The target is a Nitrosopumilus output domain-containing protein from a Thermoprotei archaeon, and the sequence used here may be just one domain of it.

Target sequence: MAKEKEDLREAVLKAIDYALQLFGESVYRVVYYYCEAKFNVKRDELTDPEKIVCLADCITEIFKGASSFLEEQIISSICRSLNVDRKTLPKGFKEALKKLTAYASGAKP

The site is largely helical. One stretch, from Leu22 to Ala37, presents aliphatic and aromatic side chains among a few polar ones, and a second runs from Glu61 through Ile62 and Phe63 into a loop carrying Lys64 and Ala66. The binder is a 118-residue nanobody, numbered sequentially along the chain rather than by an antibody scheme.

Starting binder: QVQLQESGGGLVQPGGSLRLSCAASGSISSLLLIGWYRQVPGKERELVATILSSGDLVFADSARGRFTISRGNAKNTVYLQMNNLKPEDTAVYYCWSAGSSNILKETWGQGTQVTVSS

Predicted complex (target, then binder):
């Protein structure tokens, strides 16, 4: 009987949390509250490829001129957690997020 | 660096109101999240409310409907209006900011005590 393996979707959420903490330990809570208030999307729904794009919109609104730096940190953090080569992903933030979340949800390459 | 100074805490009866103030000083950039967290001793800090640079507001469930947050007209000042206070609102309230080009991480004030008791 196989043991429960690590949920790749939880690994994605934790990777996002880590990258958001570059602006401080508590800032990711503001991001998640804002996503819920504006888009009615909860943190645990953000591993749905159709909903993860709301995170990108929230980050742009919250961080403005710093958003591109944080976007790159998020993608890098997820790639590291999932052992995915960044070069295999689309260059756009939303498109890369969708591909990574689809991979984590069990979609085959 | 930005410095944050809270004021307005104190002792209040259940059902009462308090208005907390946070003044930001020092180097302030065009991008600033500013708001309030609170902490009961022995527990993690929790979000109360935040104002984004867009003017959009973020509230935790515990604050929604009873608290309001606003900016002052003349200064980098943020107010937390707390109404219908309950004993469970007793905590140290911290002003907090993050997301500035001159600040790479969050900044906290020293905290102001709010005590709600009969």
């Amino acid at each position: 009987m196989a043991k429960e393996k690590e949920d790749l979707r939880e690994a994605v959420l934790k990777a996002i949390d880590y990258a958001l903490q570059l602006f401080g330990e508590s800032v990711y809570r503001v991001v998640y509250y804002y996503c819920e208030a504006k888009f009615n999307v909860k943190r645990d729904e953000l591993t749905d490829p159709e909903k993860i794009v709301c995170l990108a919109d929230c980050i742009t609104e919250i961080f403005k001129g710093a958003s591109s730096f944080l976007e790159e940190q998020i993608i890098s953090s997820i790639c590291r957690s999932l052992n995915v080569d960044r070069k295999t992903l689309p260059k756009g933030f939303k498109e890369a997020l969708k591909k990574l979340t689809a991979y984590a949800s069990g979609a085959k390459p | 660096q930005v410095q944050l100074q809270e004021s307005g805490g104190g002792l209040v009866q259940p059902g009462g109101s308090l208005r907390l103030s946070c003044a930001a000083s020092g180097s302030i950039s065009s991008l600033l999240l500013i708001g309030w967290y609170r902490q009961v001793p022995g527990k993690e800090r929790e979000l109360v409310a935040t104002i984004l640079s867009s003017g959009d507001l973020v509230f935790a469930d515990s604050a929604r409907g009873r608290f309001t947050i606003s900016r002052g007209n003349a200064k980098n000042t943020v107010y937390l209006q707390m109404n219908n206070l309950k004993p469970e609102d007793t905590a140290v309230y911290y002003c907090w900011s993050a997301g500035s080009s001159n600040i790479l991480k969050e900044t906290w004030g020293q905290g102001t005590q709010v005590t709600v008791s009969s």

Every structure and binding outcome here comes from computation, not experiment. Each variant makes one change to the parent, the best design up to that point.

Relative to the starting parent, Glu106Leu greatly weakens the predicted association. The binder's Glu106, in CDR3, lies against the target's Gly24 and hydrogen-bonds to the backbone of Glu25 and Ser26. Leucine cannot make those bonds, which may be why the variant has no reliable pose.

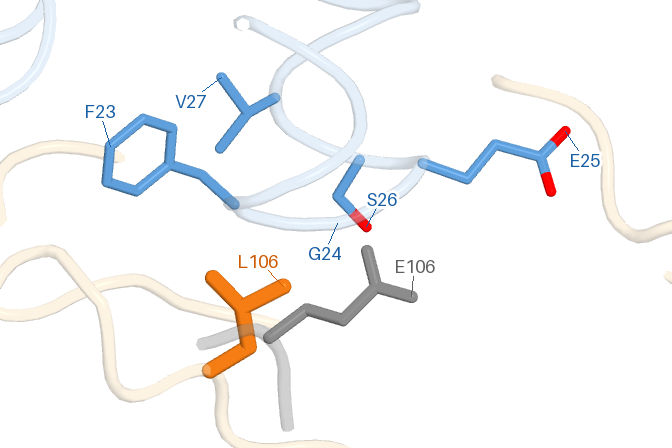
Glu106Leu beside the target's Phe23 to Val27, with the old side chain in gray, the new one in orange and target residues in blue. Here and below, any dashes link polar atoms that lie close in one sampled model; the text goes by what most predictions agree on, which may be fewer bonds.

The binder bearing Val58Thr underperforms the parent in the prediction. Val58, in CDR2, rests against the target's Tyr33 and Tyr34. Threonine is about the same size but trades a methyl for a hydroxyl, so the likely cost is polarity where the rings favor a nonpolar partner. The variant cannot be placed with confidence.

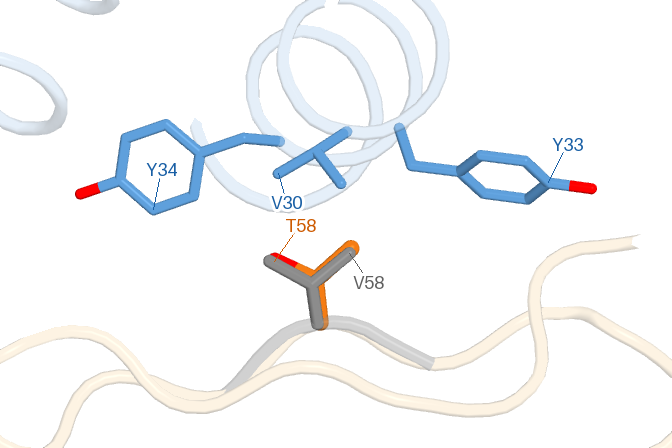
Val58Thr, laid onto the parent's pose, with the target's Val30, Tyr33 and Tyr34.

For predicted binding, Glu106Arg is strongly detrimental in this parent. Arginine is longer than glutamate and donates hydrogen bonds instead of accepting them, so it cannot copy the bonds to the target's Glu25 and Ser26 backbone. No dependable alternative arrangement emerges here.

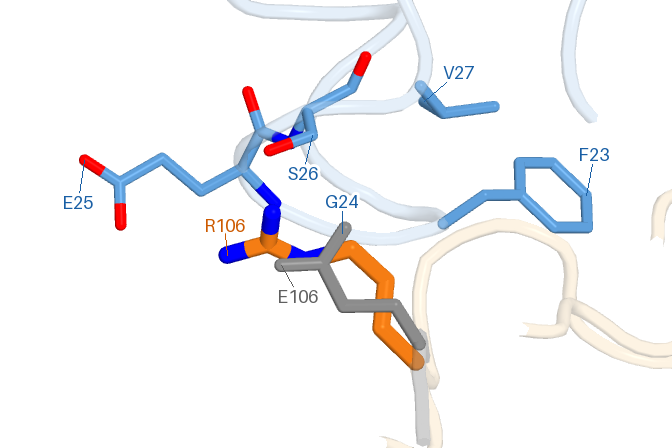
Glu106Arg, laid onto the parent's pose, with the target's Phe23 to Val27.

Phe59Val leaves the modelled association essentially unchanged. The binder's Phe59, in CDR2, only grazes the target's Tyr33, and valine makes no consistent contact, so the ring seems to contribute little. Elsewhere, the binder's Glu106 gains a hydrogen bond to the target's Ser26, while its Glu44 comes near the like-charged Glu25. The parent stays.

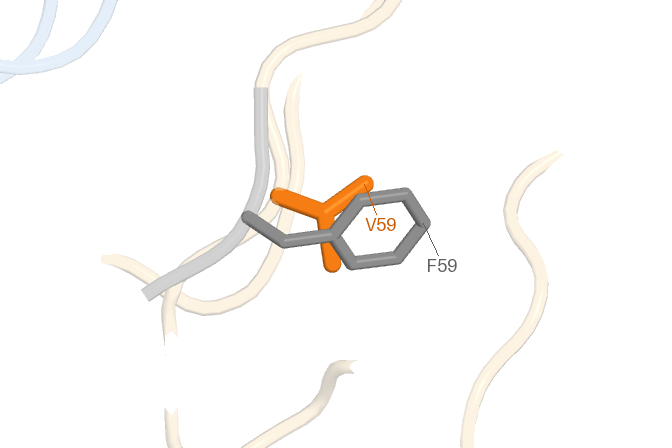
Phe59Val, with no target residue close enough to be drawn.

The binder bearing Glu106Tyr is predicted to fall far below the parent, and its pose is uncertain. Tyrosine has a hydroxyl, but at the end of a rigid, bulky ring, and it probably cannot reproduce the carboxylate's grip on the target backbone at Glu25 and Ser26.

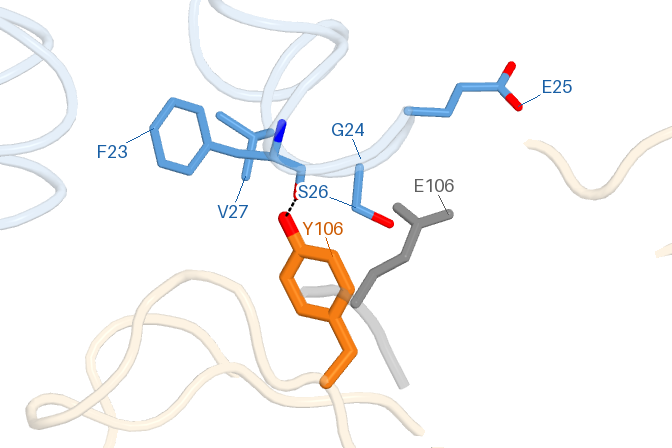
Glu106Tyr with the target's Phe23 to Val27.

For computed binding, Ser53Asp is neutral. Ser53, in CDR2, just brushes the target's Lys64. An aspartate might in principle pair with that lysine, but it forms no lasting contact, and the serine is kept.

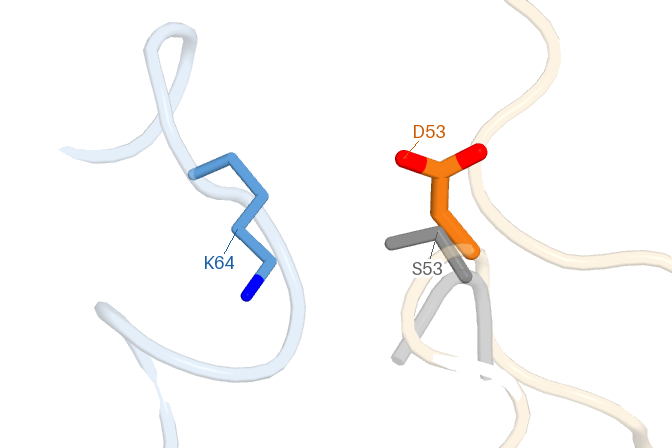
Ser53Asp with the target's Lys64.

Relative to the parent, Ser54Phe weakens the predicted association. The binder's Ser54, also in CDR2, hydrogen-bonds to the target's Glu61. Phenylalanine removes the donor and brings a large nonpolar ring toward a charged group. Either could explain the loss, though the modelled complex is too uncertain to say which.

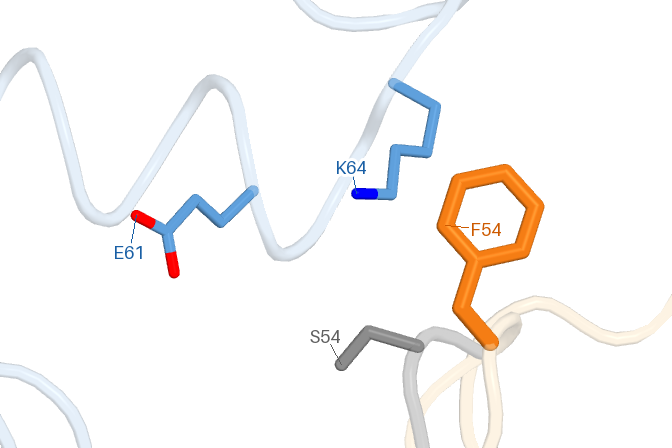
Ser54Phe with the target's Glu61 and Lys64.

The binder bearing Ala98Met outperforms the parent in the prediction. Ala98, in CDR3, hardly reaches the target's Val27, whereas methionine makes full contact with it. The binder's Leu104 also gains contacts with the target's Ala66 and Leu70. A longer, flexible nonpolar side chain seems to fill space that alanine leaves empty, perhaps settling the rest of the loop. This variant becomes the parent.

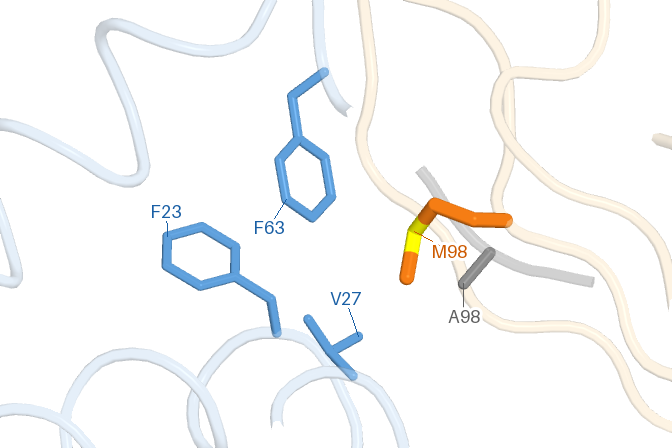
Ala98Met with the target's Phe23, Val27 and Phe63.

For modelled binding, Ser100Asp is neutral. Neither serine nor aspartate at this CDR3 position keeps any contact with the target, so the new charge presumably has little to act on. The change is not carried forward.

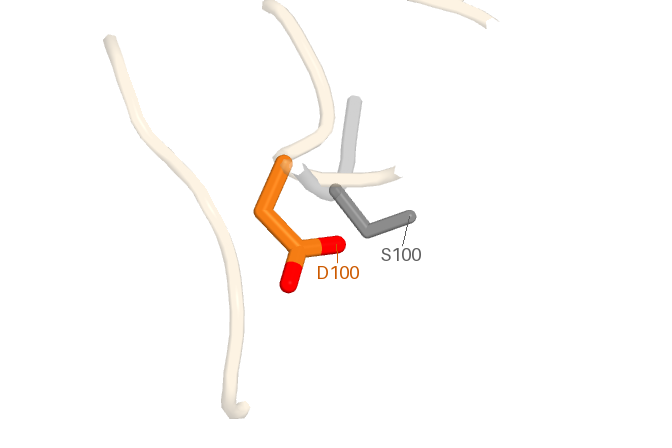
Ser100Asp, with no target residue near enough to show.

Leu32Ile loosens the predicted association relative to the parent. The binder's Leu32, in CDR1, lies against both Phe63 and Lys64 of the target, and isoleucine keeps only Phe63. The two are equally large and similarly hydrophobic, which suggests that shape matters: branching next to the backbone appears to cost the reach to Lys64.

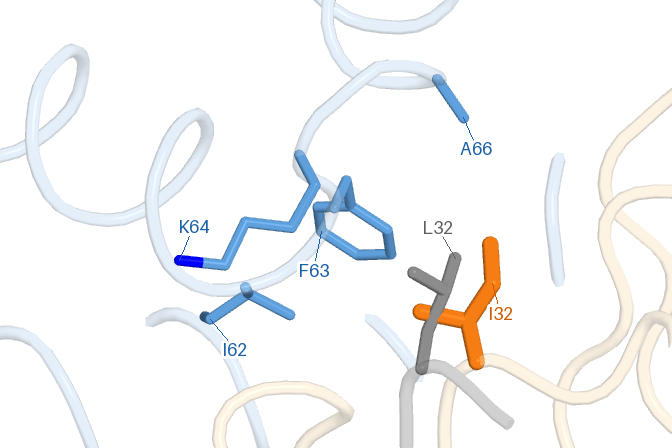
Leu32Ile with the target's Ile62, Phe63, Lys64 and Ala66.

The binder bearing Leu52Pro does far worse than the parent in the computation, with no trustworthy pose. Leu52, in CDR2, touches the target's Tyr34 and Ile62, bridging the two stretches of the site. Proline is probably too short to do that, and its constrained backbone may also distort CDR2.

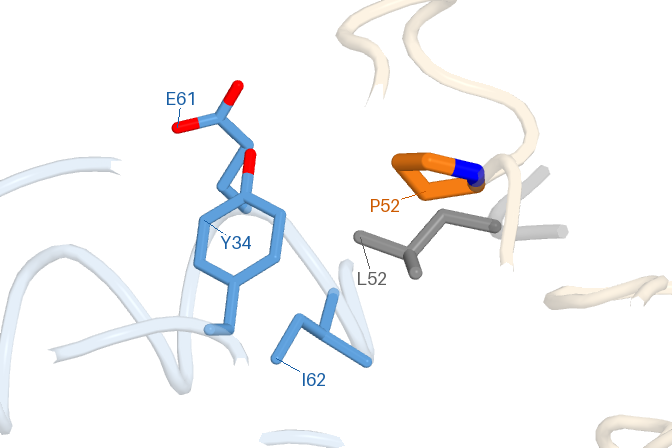
Leu52Pro with the target's Tyr34, Glu61 and Ile62.

For predicted binding, Leu32Ser is strongly detrimental. A small, polar serine offers little to replace leucine's contact with the target's Phe63 and Lys64, and the binder no longer docks convincingly. Read alongside the milder loss with isoleucine, this suggests that position 32 needs nonpolar bulk first and the shape of leucine second.

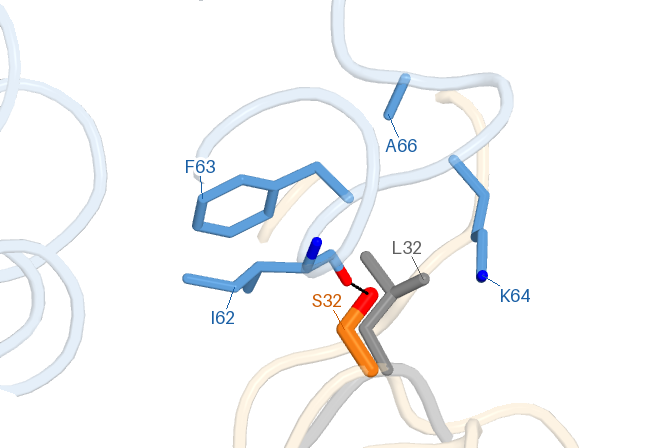
Leu32Ser with the target's Ile62, Phe63, Lys64 and Ala66.

Relative to the parent that now carries Met98, Glu106Arg strengthens the predicted association. In place of glutamate's bonds to the target's Glu25 and Ser26 backbone, arginine hydrogen-bonds to the backbone of Phe23, presumably its carbonyl, and to Ser26. The surrounding contacts shift too. The binder's Ile103 gains the target's Phe23 and Phe63, and its Trp96 gains Ser26, while its Leu104 leaves Phe63 and its Leu33 draws back from Val30 and Ile62.

The same change fared very badly in the starting design, and Met98 is the only difference between the two backgrounds. My reading is that methionine supports a CDR3 arrangement in which arginine can find partners of its own. This variant becomes the parent.

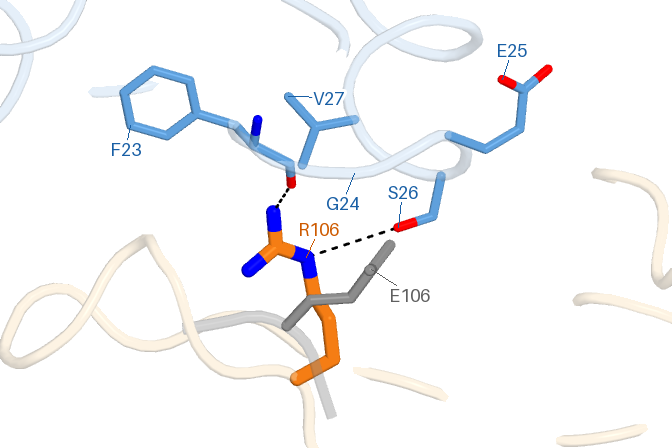
Glu106Arg in the Met98 background, with the target's Phe23 to Val27.

The binder bearing Leu33Ile is predicted to underperform the parent by a wide margin. In this parent the binder's Leu33, in CDR1, only skims the target's Val30 and Ile62. Isoleucine actually sits more firmly against Ile62, but the binder's Leu52 loses that same residue and its Ile103 loses the target's Ala66. The branched side chain may displace its neighbors, although these contacts do not fully account for so large a drop.

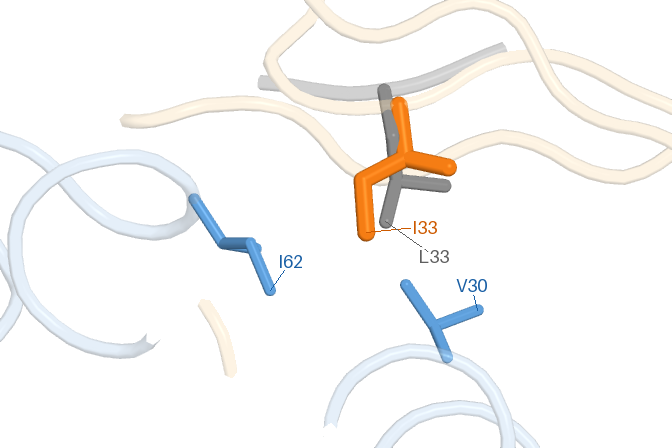
Leu33Ile with the target's Val30 and Ile62.

For predicted binding, Asp56Gly is strongly beneficial. The binder's Asp56, in CDR2, looks well engaged: it rests against and hydrogen-bonds to the target's Tyr34 and forms a salt bridge with Lys38. But it also sits close to the negative charge of Glu61. Glycine gives all of this up and retains only glancing contact with Tyr34 and Glu61. Elsewhere, the binder's Tyr37 gains a hydrogen bond to the target's Glu25, and its Ile103 loses Ala66.

Relief of the repulsion plausibly outweighs the lost bonds, and glycine's backbone freedom may also help the CDR2 turn. This one change cannot separate the two effects. The variant becomes the parent.

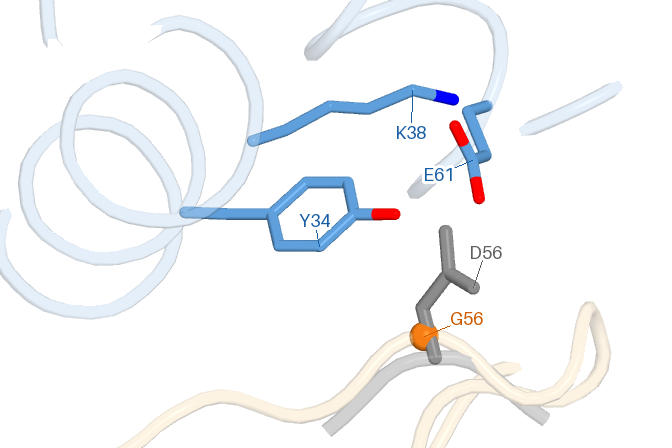
Asp56Gly with the target's Tyr34, Lys38 and Glu61.

Relative to the parent, Leu104Trp weakens the modelled association. Leu104, in CDR3, lies against the target's Phe23. Tryptophan keeps that contact and adds Phe69, and the binder's Ile103 regains Ala66, but the hydrogen bond from its Tyr37 to the target's Glu25 disappears. The larger ring may shift the binder enough to cost more than the extra surface returns.

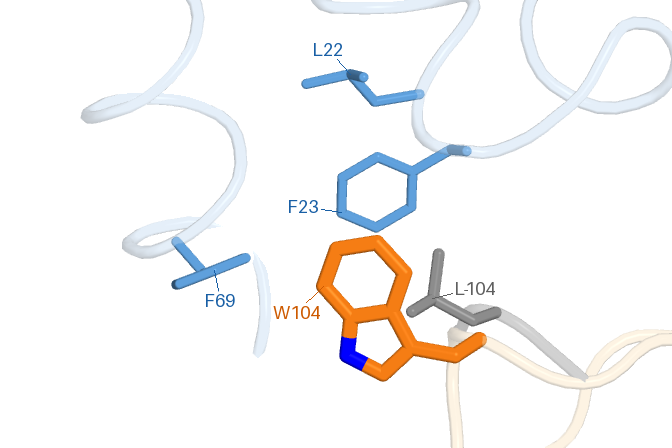
Leu104Trp with the target's Leu22, Phe23 and Phe69.

The best design overall carries Ala98Met, Glu106Arg and Asp56Gly. It is predicted to bind far better than the starting nanobody, and its interface is modelled with confidence.

Final binder: QVQLQESGGGLVQPGGSLRLSCAASGSISSLLLIGWYRQVPGKERELVATILSSGGLVFADSARGRFTISRGNAKNTVYLQMNNLKPEDTAVYYCWSMGSSNILKRTWGQGTQVTVSS

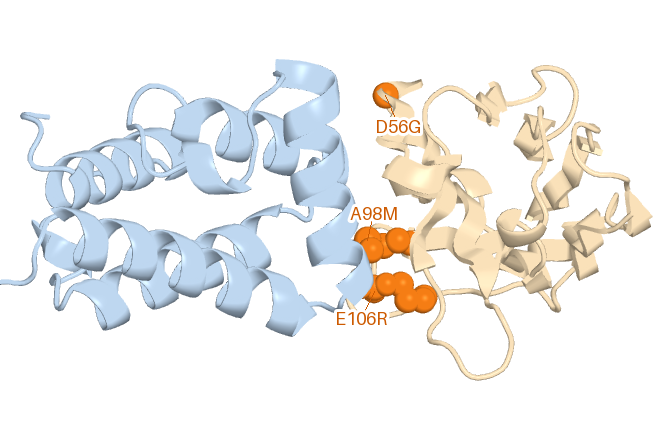
The whole final complex, with the target in pale blue, the binder in pale orange and the side chains that differ from the start as orange spheres.

For this target, the predictions favor a broad nonpolar face with a few well-placed hydrogen bonds. The target's Phe23 and Phe63 are covered by the binder's Met98, Ile103 and Leu104 between them, with Met98 now against Phe63, and Leu32 spans Phe63 and Lys64. The target's Val30, Tyr33, Tyr34 and Ile62 are met by the binder's Leu33, Leu52 and Val58, joined by Leu47, Ala60 and Trp96, whose roles are untested. Fit counts as well as hydrophobicity: leucine is preferred to isoleucine at binder positions 32 and 33 and to tryptophan at 104, and methionine to alanine at 98.

On the polar side, the models favor a small donor at binder position 54 for the target's Glu61, and glycine over an acid at 56. Position 106 does best with a flexible polar side chain that can bond to the target backbone around Phe23 to Ser26, with arginine favored only alongside Met98, and the binder's Tyr37 adds a bond to Glu25 nearby. The things to avoid are polar replacements at binder positions 32 and 58, proline at 52, a bulky ring at 54, and leucine or tyrosine at 106, at least with Ala98. The changes tried at 53, 59 and 100, which make little or no contact, leave predicted binding about where it was.